Designing a minibinder against the UPF0102 protein IMX26_04415

A target tyrosine, set in a beta strand with its ring available for packing, was the landmark of this site on the bacterial UPF0102 protein IMX26_04415.

Target sequence: MSYNIVLGARGEKLACKYLKHKGYKIIETNFRCKLGEIDIIAEHRDTLVFVEVKTRTGDKYGLPQEAITNHKKLKIKRTAQFYMASKHIDMQLFLFRFDCIALVLKKGSNRPEYFRHIKNIYL

Starting binder, 63 residues: SDRLDRLLEKLFSIKEKYPGVTIVIWVEVDQESGTFKVDVQVERAEDEEAGREALREARRVIQ

Backbone model:
């Protein structure tokens, strides 16, 4: 298993732990379909929350920046639409949003040094 | 935001000042409202006194 895959899996576990602590109910992780993938699907206060997790390591000044291309944004939106349709969720009647969790792990550890939860990344 | 950027710069400066202390920075940003929340905690400290001072200094910056 490559370093980036292991790092990503650790970041997703930490993100889930954070979300649960904040009162989110984790519905599904690593949802995949032909249109794309979503790292975490959660529910919070009657809102369906689609979460992208970004993880890196570092021990110097510098923060993971939220840089999602227009192509990636469209892909995530289409994937979320497919998910909701497959669960018979009417997008016109159900609240949903897209979030990003960006975190930096201490080098050689699975402990976070910096954790950033960005709500409503697609307004 | 400029305020969040300046706050984080100060917090990272504190992390550099206390290399034997593991300081965790937590940030929540709501882009719809334009608001943010910041918190800090000390996860581990080689010197307990340094850990307490680091936390005190970091929380002073946040307030």
């Amino acid at each position: 298993m490559s370093y980036n895959i292991v790092l990503g899996a650790r970041g997703e576990k930490l993100a889930c732990k954070y979300l649960k602590h904040k009162g989110y109910k984790i519905i599904e992780t690593n949802f995949r379909c032909k249109l794309g993938e979503i790292d975490i699907i959660a529910e919070h206060r009657d809102t369906l929350v689609f979460v992208e997790v970004k993880t890196r390591t570092g021990d110097k000044y510098g923060l993971p920046q939220e840089a999602i291309t227009n192509h990636k944004k469209l892909k995530i939106k289409r994937t979320a639409q497919f998910y909701m349709a497959s669960k018979h969720i009417d997008m016109q009647l159900f609240l949903f949003r897209f979030d990003c969790i960006a975190l930096v792990l201490k080098k050689g550890s699975n402990r976070p040094e910096y954790f950033r939860h960005i709500k409503n990344i697609y307004l | 935001s400029d305020r969040l950027d300046r706050l984080l710069e100060k917090l990272f400066s504190i992390k550099e000042k206390y290399p034997g202390v593991t300081i965790v920075i937590w940030v929540e940003v709501d882009q719809e409202s334009g608001t943010f929340k910041v918190d800090v905690q000390v996860e581990r400290a080689e010197d307990e006194e340094a850990g307490r001072e680091a936390l005190r200094e970091a929380r002073r910056v946040i307030q």

That tyrosine was Y114. The binder's first strand paired with the target backbone from E113 to K119, its first helix lay against the target's Y114, Y61 and L63, and its second strand passed the target's R111. All structures and binding changes here were computed, reflecting how a structure prediction model rated each interface, and nothing was measured. Each mutant was built on, and compared with, the best design so far, called the baseline.

The first mutant combined F to L at position 12 and I to K at position 23, and came out far behind in the prediction. In the first helix, the binder's F12 had rested against the target's Y61, L63 and Y114, while its I23 only grazed the target's E113. The mutant could not be placed reliably. Leucine may have covered that aromatic patch less well, though the lysine was not tested separately.

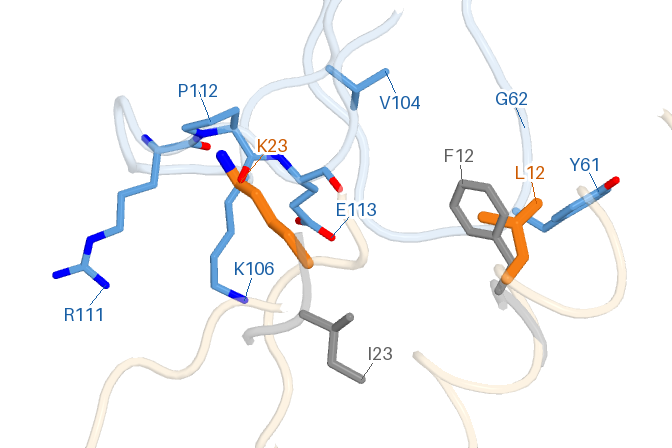
F to L at position 12 and I to K at position 23, overlaid on the earlier pose near target Y61 and E113, with old side chains gray, new ones orange and target residues blue. Dashes in these pictures mark polar contacts in a single prediction; the description keeps to bonds found in a majority of the models.

With V to Q at position 27 and E to S at position 32, predicted affinity decreased sharply. The binder's V27, in the middle of the paired strand, had touched the target's Y114 and R116, and its loop residue E32 had hydrogen bonded to the target's N120. No dependable pose emerged. Glutamine is polar and lacks valine's strong preference for strands, so it may have unsettled the pairing.

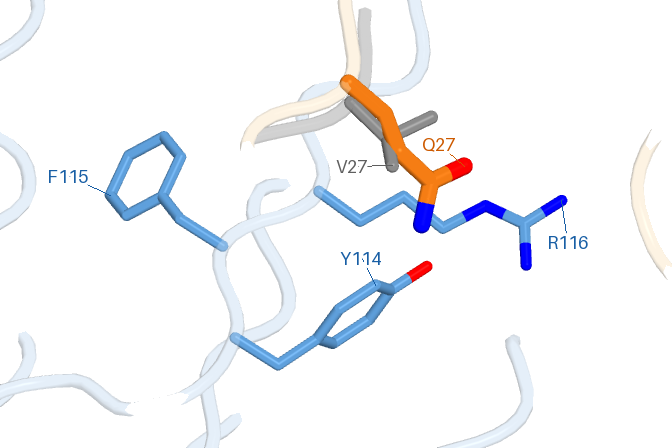
V to Q at position 27, overlaid on the earlier pose beside target Y114, F115 and R116.

Next came I to S at position 23, Q to E at position 31 and E to A at position 32, and predicted binding was stronger. The binder's S23 remained at the fringe. In its loop, E31 kept the backbone hydrogen bond to the target's K119 and touched the target's I121 as well as I118. The binder's A32 still lay against the target's N120, but lost the hydrogen bond there and the contact with L123. These modest shifts did not clearly explain the gain. All three mutations entered the baseline.

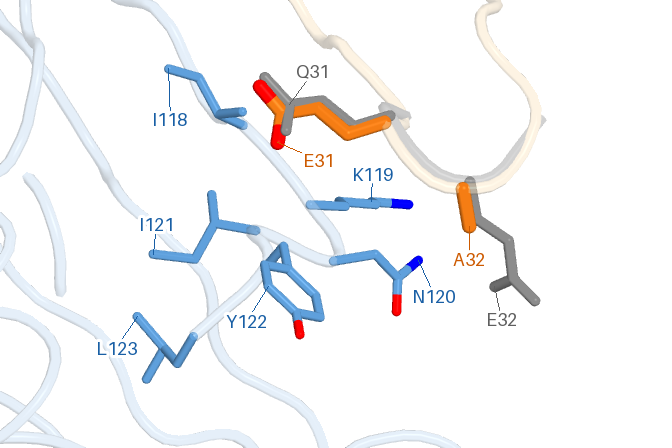
Q to E at position 31 and E to A at position 32, beside target I118 through L123.

Pairing L to Y at position 8 with I to M at position 25 was predicted to diminish binding greatly. The binder's helical L8 and strand residue I25 had both leaned on the target's Y114, with L8 also reaching the target's L63. The model found no convincing arrangement. A bulkier ring and a flexible, unbranched methionine could each have spoiled the fit around the tyrosine.

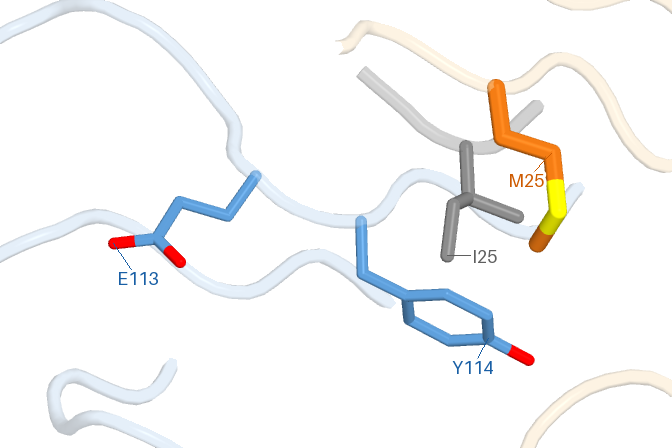
I to M at position 25, overlaid on the earlier pose beside target E113 and Y114.

A mutant carrying L to F at position 4, E to A at position 9 and I to A at position 25 came out well behind in the prediction, with no trustworthy pose. The binder's helical L4 and E9 had only brushed the target, whereas its I25 had made backbone hydrogen bonds to the target's E113 and F115. Alanine keeps those backbone groups, but favors strands less and offers little packing surface, making it a plausible culprit.

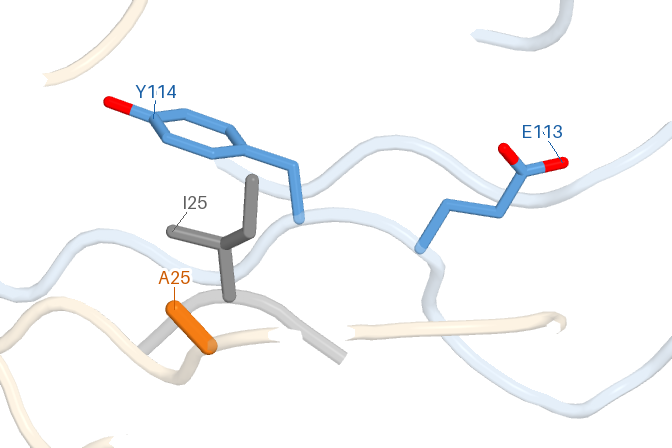
I to A at position 25, overlaid on the earlier pose next to target E113 and Y114.

L to F at position 4 was then combined with E to H at position 16, and predicted binding was much weaker. The binder's F4 now packed against the target's R116, which leucine had hardly reached. Further along the helix, H16 lost the contact that E16 had made with the target's Y61. That loss may have mattered, or the phenylalanine may have been a poor fit despite its added contact.

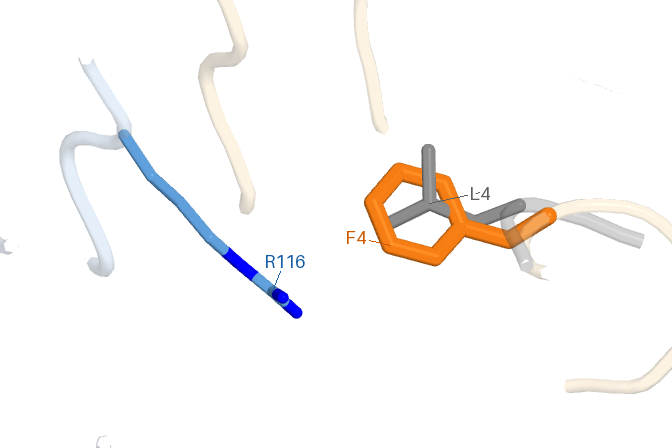
L to F at position 4, beside target R116.

After F to L at position 12, S to A at position 23 and V to F at position 24, predicted affinity decreased steeply. The binder's F12 had been against the target's Y114, and its strand residue V24 against the target's P112, with S23 peripheral. The pose became uncertain. Losing the helix's ring could again have contributed, as could crowding the proline with a phenylalanine.

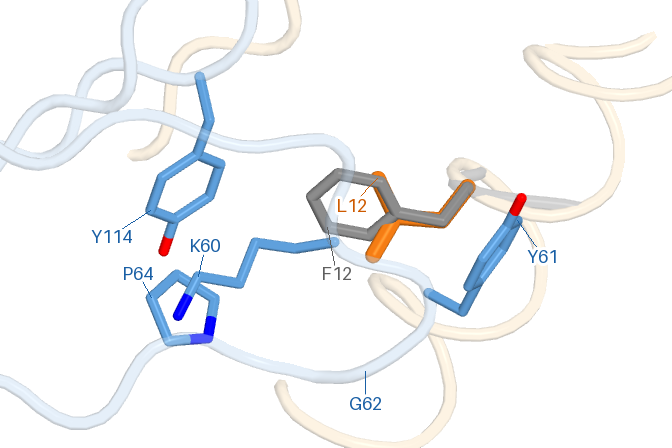
F to L at position 12, overlaid on the earlier pose near target Y61 and Y114.

F to Y at position 12, together with A to V at position 32, was predicted to diminish binding severely. The binder's F12 and A32 had touched the target's Y114 and N120, respectively, and the mutant had no reliable placement. Tyrosine preserves the ring but adds a hydroxyl that is costly to bury, and valine may have been awkward in the loop. Either could have been responsible.

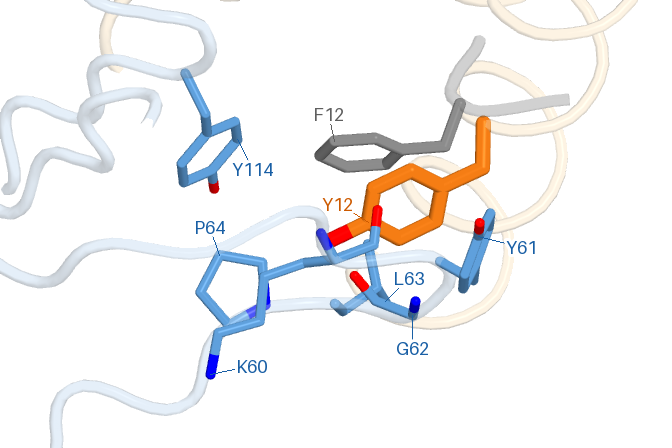
F to Y at position 12, overlaid on the earlier pose near target Y61, L63 and Y114.

The combination of K to R at position 15, S to K at position 23 and A to N at position 32 came out far behind in the prediction. The binder's K15 and S23 had only skimmed the target's E113, and its A32 had sat against the target's N120. Positive side chains near a glutamate looked reasonable, but no credible pose formed, and the earlier contacts did not say why.

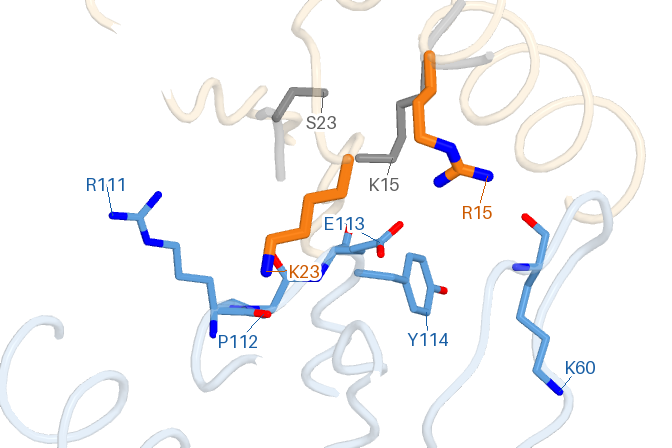
S to K at position 23 and K to R at position 15, overlaid on the earlier pose near target R111 through Y114.

Predicted binding was far weaker with K to V at position 15 and I to V at position 25, and the pose was again unsettled. The binder's helix lost a positive charge near the target's E113, and its strand lost a methyl group beside the target's Y114. With methionine, alanine and valine all appearing in poorer mutants, isoleucine's exact shape seemed useful, although each had come with other mutations.

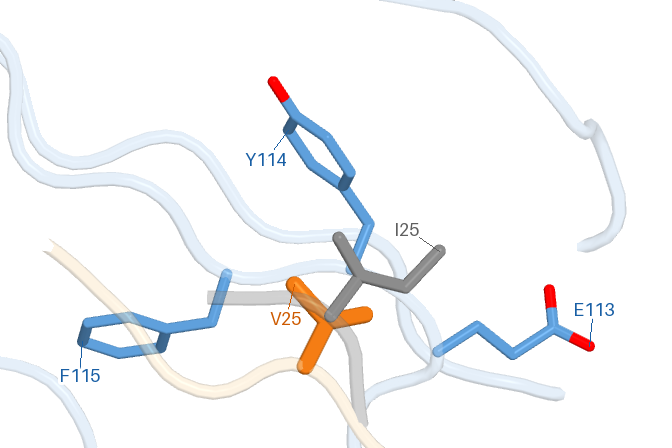
I to V at position 25, beside target E113, Y114 and F115.

With T to R at position 22 and E to Y at position 43, predicted affinity increased. Neither original residue had held a consistent contact in the baseline. On the binder's first strand, R22 now formed a salt bridge with the target's E113, despite the like charge of the target's K106 nearby. On its second strand, Y43 lay against the target's R111, the kind of partner an aromatic face suits. Both additions may have helped, and both were carried forward.

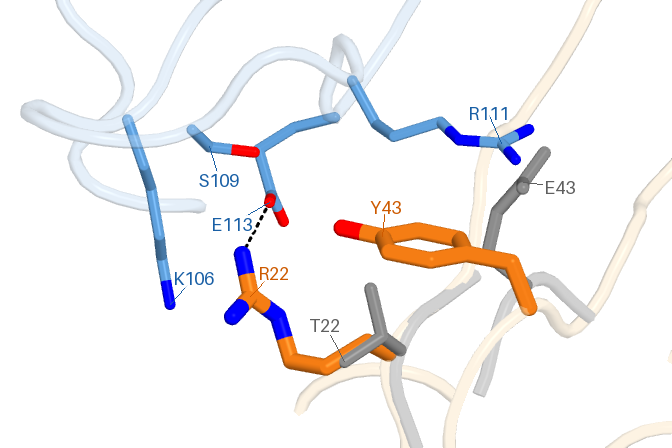
E to Y at position 43 and T to R at position 22, near target K106, R111 and E113.

A to S at position 32 plus Y to F at position 43 was predicted to diminish binding substantially. The binder's S32 and F43 still touched the target's N120 and R111, respectively. The losses appeared elsewhere: the binder's K15 no longer formed a salt bridge with the target's E113, and its W26 left the target's Y18. Small chemical changes had apparently altered how the whole binder sat.

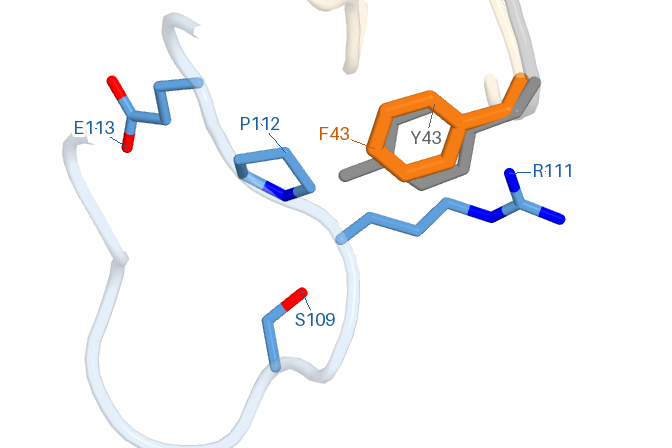
Y to F at position 43, near target S109 and R111.

When E to F at position 16 accompanied V to R at position 27, predicted affinity decreased dramatically. The binder's E16 had rested against the target's K60 and Y61, and its V27 against the target's Y114 and R116. No secure pose remained. Arginine would have put a positive charge beside the target's R116 and, like the earlier glutamine, replaced a compact hydrophobic group with a long polar one.

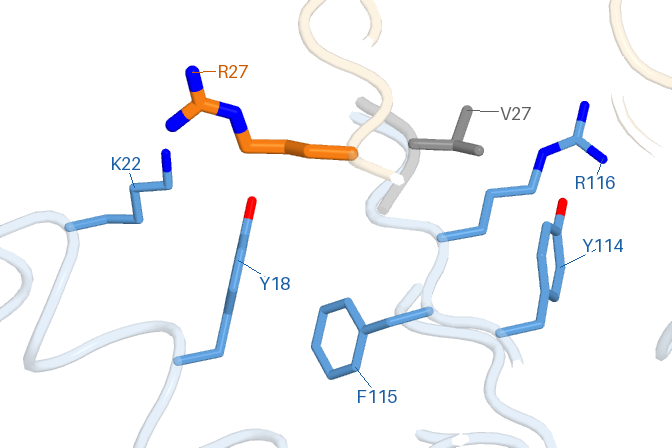
V to R at position 27, overlaid on the earlier pose near target Y114, F115 and R116.

V to I at position 24 and E to M at position 31 left the design far behind in the prediction. The binder shifted, and neither new residue kept a stable contact. Gone were position 24's packing against the target's P112 and position 31's hold on the target's I118, K119 and N120. These positions lay toward opposite ends of the pairing, so disturbing either might have dislodged it.

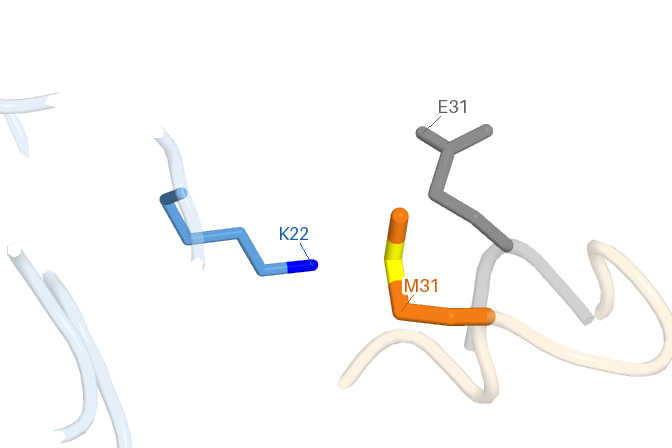
E to M at position 31 near target K22, with the old binder overlaid on the new pose.

For R to Y at position 22 and S to E at position 23, predicted binding was considerably weaker. The binder's Y22 only grazed the target's K106, and the salt bridge to the target's E113 disappeared. The binder's E23 stayed marginal, but brought a negative charge near that same glutamate. Both changes plausibly worsened the local charge balance.

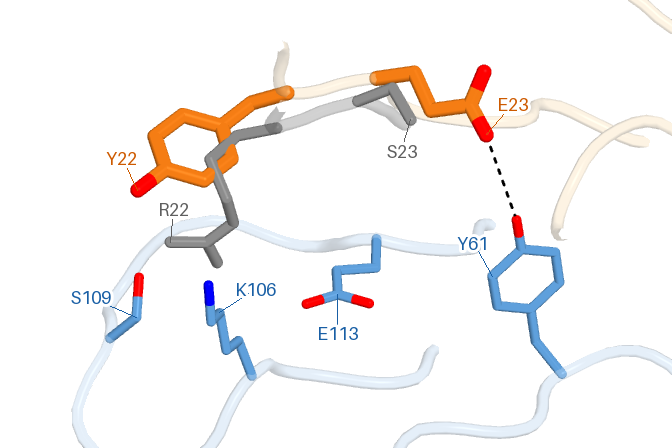
R to Y at position 22 and S to E at position 23, near target K106 and E113.

E to D at position 28 with Q to E at position 41 was predicted to boost binding. The binder's shorter D28 kept the salt bridge to the target's K119, while giving up its packing there. On the binder's second strand, Q41 had made no lasting contact, but E41 formed a salt bridge with the target's R111. That new charge pair was the likelier source of the gain, though it was not isolated. Both mutations were kept.

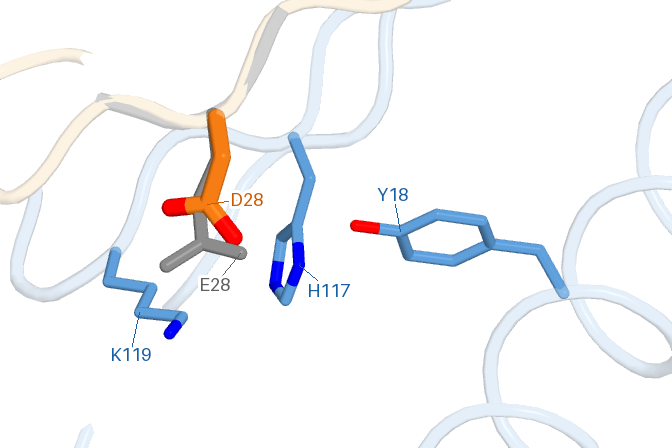
E to D at position 28, near target Y18, H117 and K119.

This design was the best overall, with a confidently modelled interface and much stronger predicted binding than the start. It carried the new binder residues R22, S23, D28, E31, A32, E41 and Y43.

Final sequence: SDRLDRLLEKLFSIKEKYPGVRSVIWVDVDEASGTFKVDVEVYRAEDEEAGREALREARRVIQ

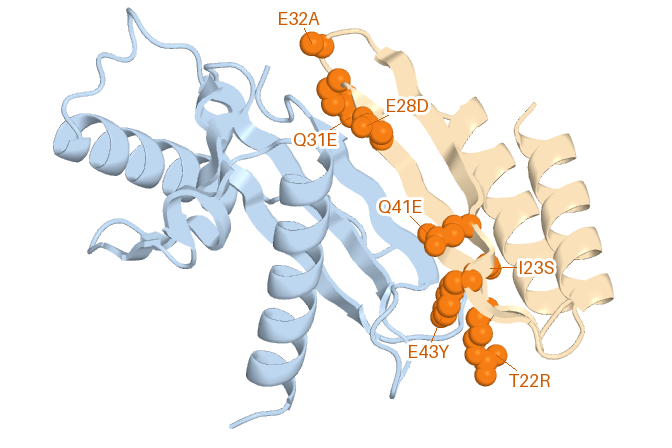
The whole final complex, with the target pale blue, the binder pale orange and side chains that differ from the start as orange spheres.

The predictions favored a binder that paired with the target's strand through the backbones of positions 25, 27, 29 and 31. They favored hydrophobic binder residues around the target's Y114, namely L8, F12, I25 and V27, flanked by V24 against the target's P112 and W26 against its Y18 and F115. At the edges, they favored an acid at position 28 for the target's K119, an acid at 41 and tyrosine at 43 for its R111, and positive charge near its E113. Binder K15 supplied that charge in the final model, where the R22 salt bridge was no longer evident. Binder E16 suited the target's Y61, and E31 with a small A32 suited the region around its N120.

As far as these combined mutations could show, the things to avoid were long polar side chains at binder position 27, charged ones at 23, and even conservative swaps at 12, 24 and 25. The predicted gains came from mutations around the rim that left the packing on the target's Y114 intact.